The target is cytochrome c from an Acidobacteriota bacterium.

Target sequence: MRVPSVVFMVMLLTAGPARAQEPQVFGDLAEVMRGILFPNSNILFDAQTNNPDDPVEAVEGDSTSERFANIYTGWEALENAAVALVESANLIELPRNCELNEEEAGRIGAPAPVEREDWQQYVAGLRAAGQRAYEWAQARVYDDFDVILMTGDVAEACSNCHGVYRDSYTDPPTPRCTPPAED

Starting minibinder sequence: MSLFQKYMEKIEEAGEKGDKEKVIKLLKEFAEKSDFDDLVDLSFTTRMKFPGLLSSSDIKELL

The predicted pose of the binder on its target:
């Protein structure tokens, strides 16, 4: 008698499981900074000089991007910018190439040292600053002292990481994402 | 000391005094001596150190 049942077990090699695929890292760190963190940080910083209770009207222009700039204004723009900071913390905790300026090395640099404790602390600081900025925006209450605290909080989170991994005061500059020499 | 650091130190001194006009003048001088990426970097570093001092419009006019 034949045994047909055995043949069917082979078909179940489906899938090295779709267990949560590691997030695909698409852009380098500089692209995340320029595309997401830079514009949204500037929206938050502008709250000290542009009260969200008096939102700036959309800028008239000829291009689609100009006509859609500032379509979300006031407190909603600030809330959205804070979300971008929190979500960007998730993006920068992933190992991505740091980016190189043309003077220091080729276009693609070493991976950001995301496994380091100080890197993880800077990412957590950014996330926390973004979360506090979000709570501030959700309250919809403009107070001169609170906006200074919010923007200072965001700025400190940026500076803590940038002071170690981005800014160079040497000549020639130290490549970005270079870990501190003595830890 | 790099040109970037020389200007950042001058900007820090002016920024601690709240001297917006001096900071903008320093950024304009730096722009004449640097490339676009360095100017963007110094302008944003200035915003991070003194977040209420410059607006996005001020930065856009420099860039």
């Amino acid at each position: 008698m034949r045994v047909p049942s055995v043949v069917f077990m082979v078909m179940l090699l489906t899938a090295g499981p779709a267990r949560a695929q590691e997030p695909q890292v698409f852009g380098d760190l500089a692209e995340v900074m320029r595309g997401i963190l830079f514009p949204n940080s500037n929206i938050l910083f502008d709250a000290q000089t542009n009260n969200p209770d008096d939102p700036v009207e959309a800028v008239e222009g000829d291009s689609t991007s100009e006509r859609f700039a500032n379509i979300y204004t006031g407190w909603e723009a600030l809330e959205n910018a804070a979300v971008a900071l929190v979500e960007s913390a998730n993006l920068i905790e992933l190992p991505r190439n740091c980016e190189l300026n043309e003077e220091e090395a080729g276009r693609i640099g070493a991976p950001a040292p995301v496994e380091r404790e100080d890197w993880q602390q800077y990412v957590a600081g950014l996330r926390a600053a973004g979360q506090r900025a979000y709570e501030w925006a959700q309250a919809r209450v403009y107070d001169d002292f609170d906006v200074i605290l919010m923007t200072g909080d965001v700025a400190e989170a940026c500076s803590n990481c940038h002071g170690v991994y981005r800014d160079s005061y040497t000549d020639p500059p130290t490549p970005r994402c270079t870990p501190p020499a003595e830890d | 000391m790099s040109l970037f650091q020389k200007y950042m130190e001058k900007i820090e001194e002016a920024g601690e005094k709240g001297d917006k006009e001096k900071v903008i003048k320093l950024l304009k001088e730096f722009a004449e001596k640097s490339d676009f990426d360095d100017l963007v970097d110094l302008s944003f570093t200035t915003r991070m150190k003194f977040p209420g001092l410059l607006s996005s419009s001020d930065i856009k006019e420099l860039l």

Every structure and binding effect described here is computed; none has been measured.

According to the prediction, the edit R47->K makes the binder worse at holding the target. From the binder's third helix, R47 hydrogen-bonds to the target's N42, packs on its F45 and forms a salt bridge with its D46. With lysine, the model finds no convincing way to dock the binder. The charge survives, so what is probably missed is arginine's broad, flat guanidinium group, which can serve several partners at once.

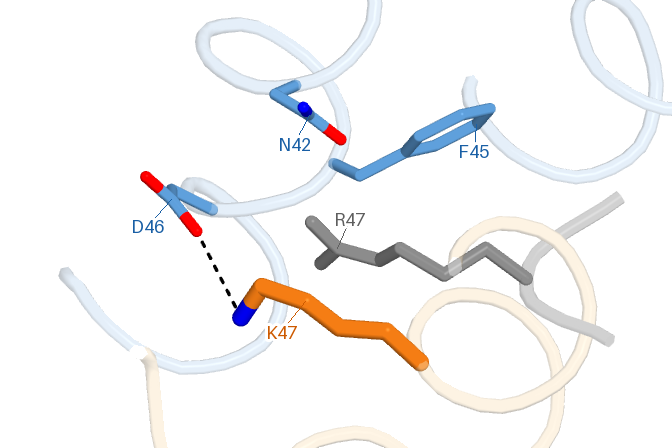
R47->K beside the target's N42, F45 and D46, with the old side chain in gray, the new one in orange and target residues in blue. The close-ups each come from a single predicted structure, whose polar contacts are dashed; some don't hold up in repeat predictions, and the text doesn't count them.

Introducing S55->D into the binder leaves its predicted affinity about the same. This loop serine only grazes the target's D46 and T49, and the aspartate just brushes T49. The position seems too peripheral for the added charge to matter, and the starting design remains the reference.

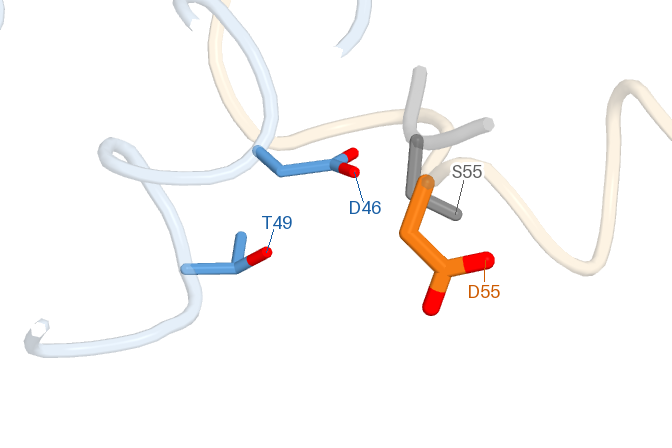
S55->D with the target's D46 and T49.

Set D37->S against the reference, and the advantage in predicted binding goes to the reference by a wide margin. D37, in the third helix, hardly reaches the target's R34, yet the serine candidate has no reliable bound pose. So faint a contact doesn't explain the loss, though a negative charge near that arginine may count for more than it appears to.

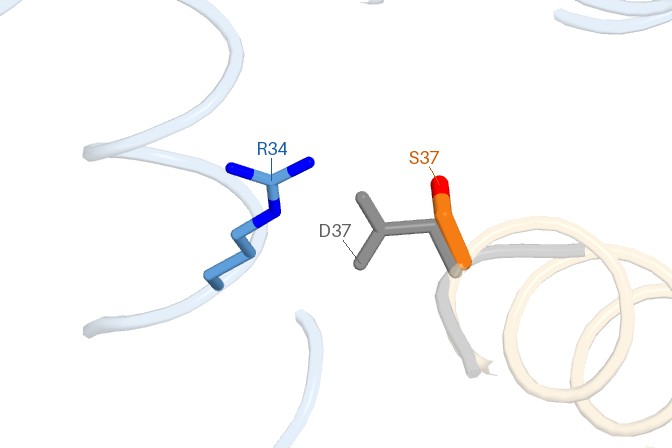
D37->S, laid onto the reference pose, near the target's R34.

Take S56->H next. It is predicted to hurt binding. At the start of the binder's fourth helix, S56 hydrogen-bonds to the target's D46 through both its backbone and its side chain. The histidine candidate cannot be placed with confidence, and a ring may simply be too bulky for such a close fit against a carboxylate.

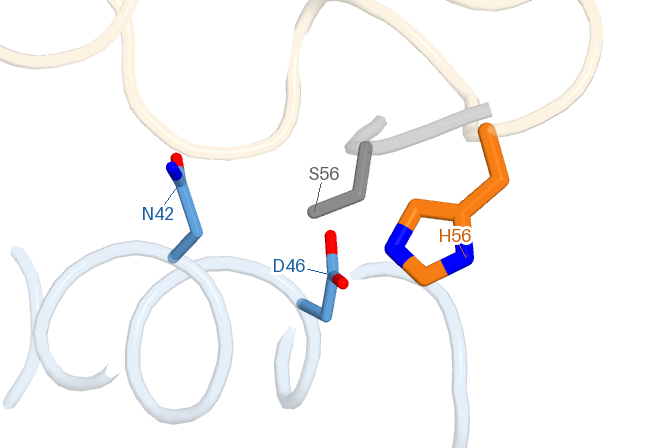
S56->H, laid onto the reference pose, with the target's N42 and D46.

Under K60->Y, predicted binding is far better. The lysine, in the fourth helix, has no lasting contact with the target, and the tyrosine only skims the target's F38, P39 and N42. The larger change is that the whole binder shifts. Its F36 now packs on the target's R34, and its D37 packs and pairs with the target's R176. In exchange, the binder's M48 leaves the target's C158 and H162, and its P51 leaves the target's F45. The gain may owe more to this reseating than to anything the ring touches. This candidate becomes the reference.

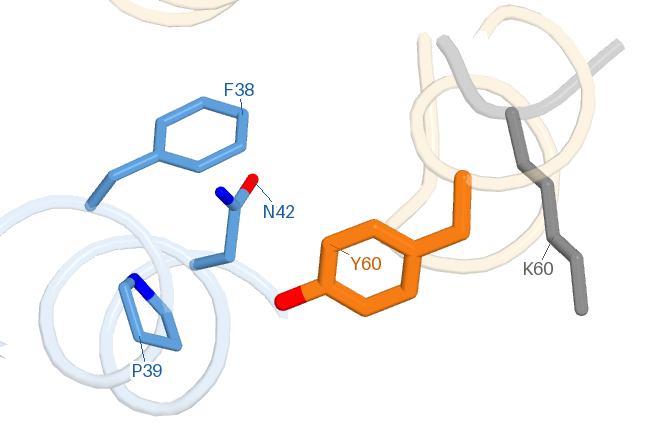
K60->Y with the target's F38, P39 and N42.

The prediction has T45->I weakening the binder's hold. The threonine, in the third helix, hydrogen-bonds to the target's Y169, whereas isoleucine can only pack against it. Extra hydrophobic surface apparently doesn't repay the loss of the hydroxyl.

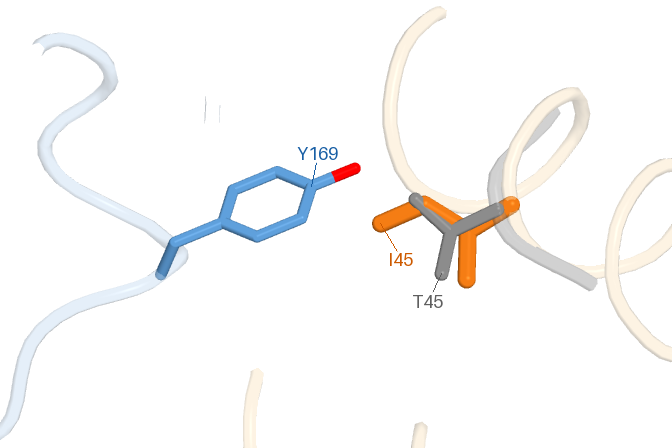
T45->I against the target's Y169.

Introducing S43->E sharply lowers the predicted affinity. The third-helix serine lightly touches the target's F38, and the glutamate does little more, brushing F38 and N42. But the binder moves. Its D41 gains a salt bridge to the target's R176, while its F4, F36 and D37 lose their packing on the target's S168, R34 and R176, respectively. A longer, charged side chain beside a phenyl ring may be hard to accommodate without disturbing the pose.

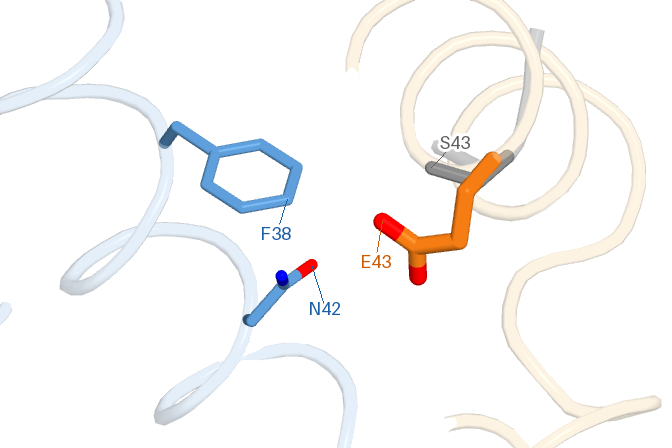
S43->E with the target's F38 and N42.

Between D37->E and the reference, computed binding strongly favors the reference. In the current pose, D37 packs and forms salt bridges with the target's R34 and R176, and its backbone hydrogen-bonds to the target's R166. Glutamate keeps only the R34 bridge and brings its charge close to the target's acidic E99. The binder's F36, D38 and T45 also lose contacts, though its D41 and M48 pick some up. Since serine fares badly here too, the site seems to need both aspartate's charge and its short reach.

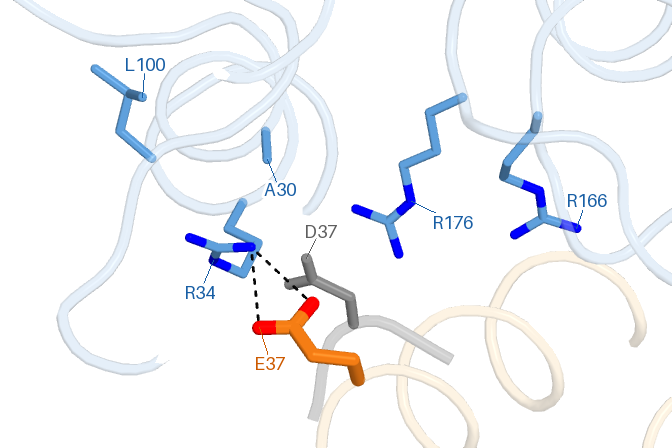
D37->E among the target's A30, R34, L100, R166 and R176.

Now consider M48->Q. It is predicted to hurt binding badly. Late in the third helix, M48 rests on the target's F45 and A155, and with glutamine no dependable pose emerges. The two side chains are similar in size, which points to the polar amide as a poor match for this nonpolar patch.

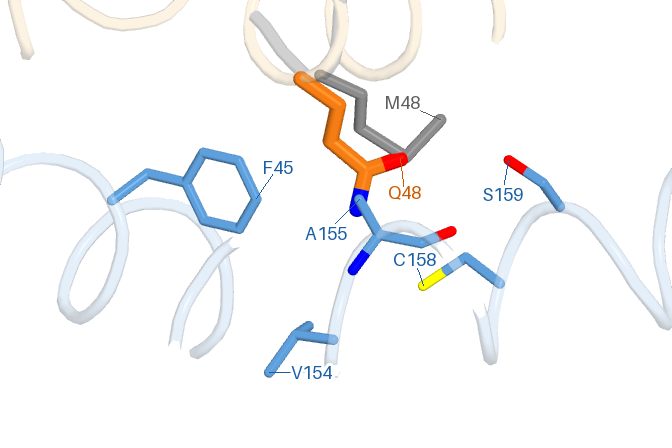
M48->Q, laid onto the reference pose, with the target's F45, V154, A155, C158 and S159.

Under M48->G, modelled binding is much worse. Glycine leaves nothing to cover the target's F45 and A155, and may also loosen the helix; again the docking is uncertain. Together with the glutamine result, this suggests that the position needs real hydrophobic bulk.

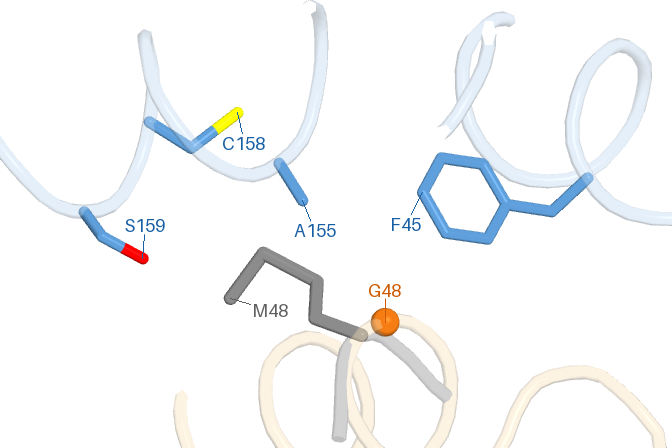
M48->G, laid onto the reference pose, with the target's F45, A155, C158 and S159.

According to the prediction, D41->Q leaves the binder far less able to hold the target. D41, in the third helix, forms a salt bridge with the target's R166 and packs on its Y169. The glutamine candidate has no trustworthy pose. It is both neutral and longer, and either change could be responsible.

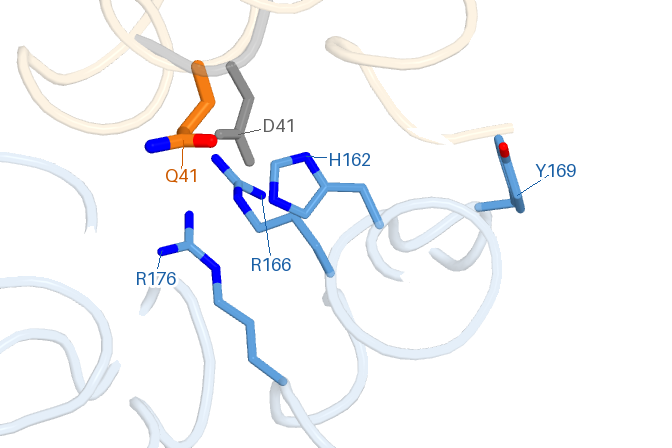
D41->Q among the target's H162, R166, Y169 and R176.

Putting F44->L into the binder decreases its expected affinity. From the middle of the third helix, F44 packs on the target's F38, S41, N42 and F45. Leucine keeps these contacts except for N42, and the binder's Y60 comes to lie on the target's F38. The smaller side chain probably fills the space between the target's two phenylalanines less well than a ring does.

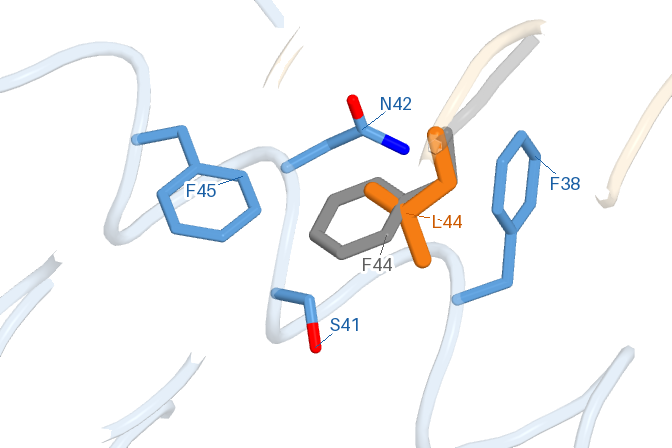
F44->L with the target's F38, S41, N42 and F45.

Compare V40->M with the reference, and the predicted advantage goes to the candidate. The valine, a turn earlier in the same helix, packs only on the target's F38. Methionine keeps that contact and extends to the target's R34. Its longer, flexible side chain plausibly buries more surface, since an arginine's stem is itself nonpolar. The new reference carries both M40 and Y60.

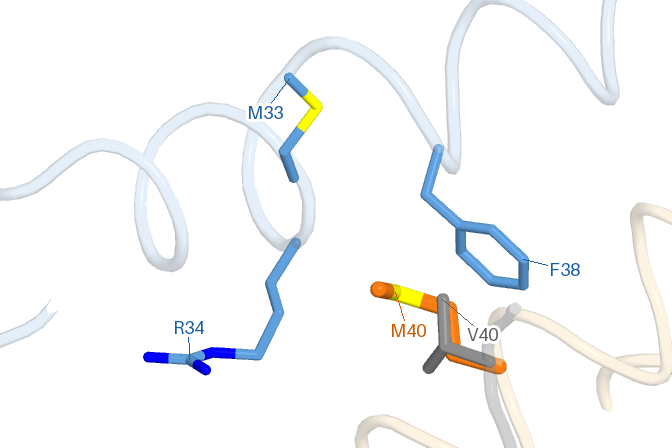
V40->M with the target's M33, R34 and F38.

Turn to I59->T. It is expected to hurt binding severely. I59, in the fourth helix, packs on the target's F38, while the smaller, more polar threonine makes no consistent contact. The effects reach the third helix, where the binder's D41 and F44 gain contacts, but its D37 and D38 lose theirs with the target's R166, and D37 stops packing on the target's R176. Hydrophobic cover on F38 may help steady the whole interface.

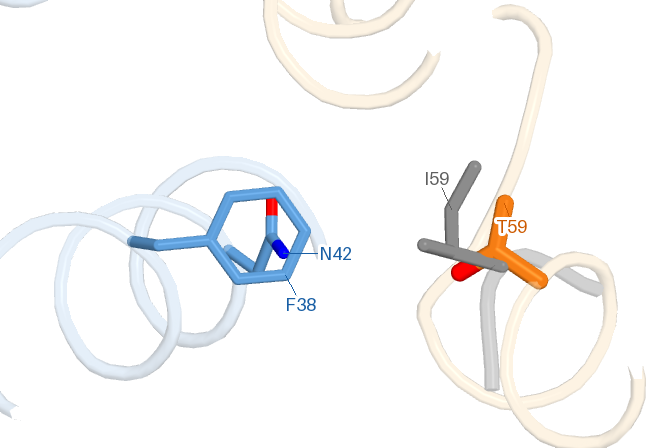
I59->T near the target's F38 and N42.

Under D38->R, computed binding is worse. This third-helix aspartate forms a salt bridge with the target's R166 and hydrogen-bonds to its S168. Arginine finds a new partner in the target's D167, but sits close to the like charges of the target's R107, R166 and R176. The binder's D37 also loses its backbone bond to R166. The new ion pair seems insufficient to offset the repulsion in so basic a region.

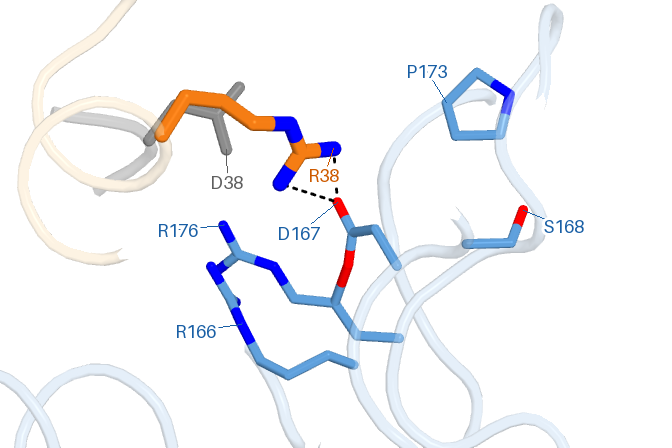
D38->R among the target's R166, D167, S168, P173 and R176.

The model predicts that D41->S loosens the binder's grip. The aspartate pairs with the target's R166, packs on its Y169 and bonds to that tyrosine through the backbone. Serine merely grazes the target's R166 and D167, although the binder's Y60 gains packing on the target's F38. With both a small and a long neutral replacement losing ground, the missing charge is the likely common cause.

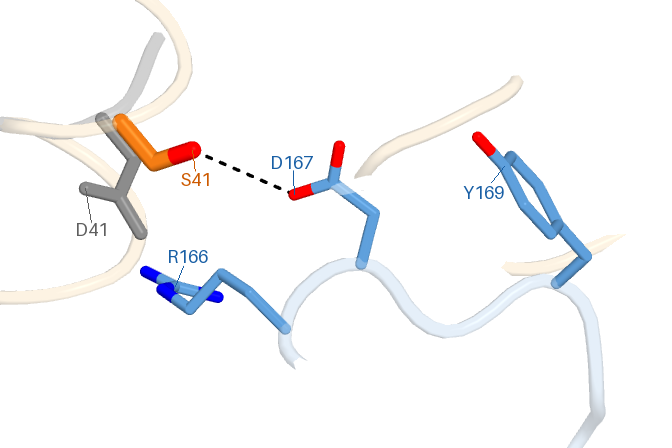
D41->S with the target's R166, D167 and Y169.

Introducing L63->F increases the predicted affinity. This is the binder's last residue, just past the fourth helix, and it packs on the target's F38 both before and after the edit. With the partner unchanged, the contacts alone don't explain the gain, but a broader aromatic face may fit that ring better. F63 joins M40 and Y60 in the reference.

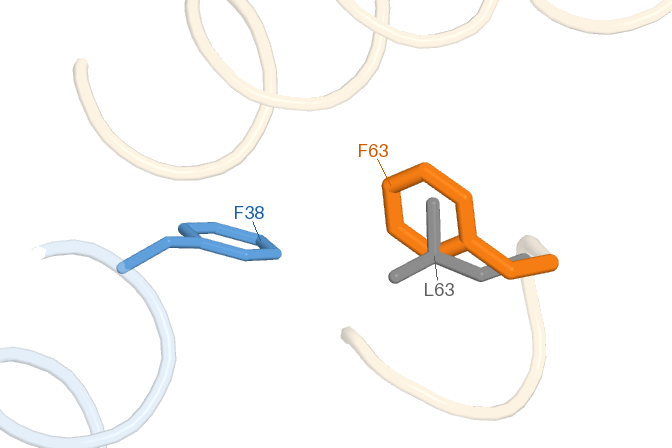
L63->F against the target's F38.

With E61->Y set against the reference, predicted binding heavily favors the reference. E61, in the fourth helix, hydrogen-bonds to the target's S63 and packs on its S65. Tyrosine only brushes the target's S63 and E66, and the binder's S57 and Y60 lose their packing on the target's E66 and F68. The carboxylate may anchor this helix to the target's polar edge in a way the ring cannot.

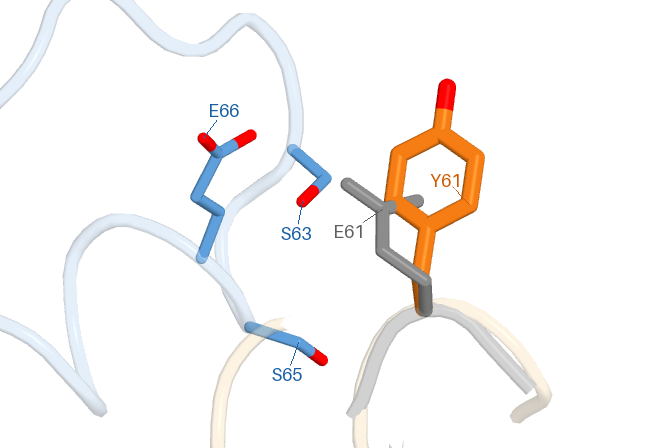
E61->Y with the target's S63, S65 and E66.

The best design overall carries V40->M/K60->Y/L63->F. It is predicted to bind far better than the starting design, and its interface is modelled with confidence. In this complex, the binder's M40 also reaches the target's M33, and its Y60 packs on the target's F68 and A69.

Final sequence: MSLFQKYMEKIEEAGEKGDKEKVIKLLKEFAEKSDFDDLMDLSFTTRMKFPGLLSSSDIYELF

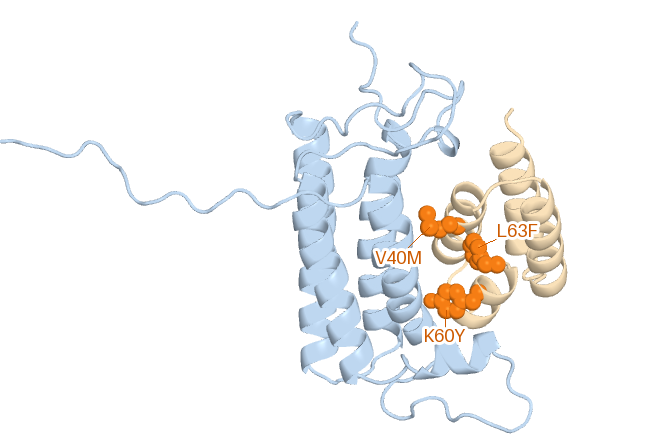
The final complex, with the target in pale blue, the binder in pale orange and the side chains that differ from the start as orange spheres.

What the predictions favor against this target is a well-filled hydrophobic center with precisely placed polar groups around it. The target's F38 and F45 form that center, and the binder covers them best with phenylalanines at 44 and 63, methionines at 40 and 48, and isoleucine at 59. Tyrosine at binder position 60 is favored over lysine, perhaps for the pose it encourages.

On one flank, the target's R34, R166 and R176 call for aspartates at binder positions 37, 38 and 41, and its Y169 for the hydroxyl of the binder's T45. On the other, the target's N42 and D46 suit the binder's R47 and small S56, while the target's S63 suits the binder's E61. Binder position 55 tolerates either serine or aspartate.

The predictions argue against smaller or more polar side chains in the center, against neutralizing or reversing the binder's acidic cluster, and against glutamate at binder position 43 or extra bulk at 56 and 61. Even the conservative edits R47->K and D37->E cost predicted affinity, so reach and shape appear to matter here along with charge.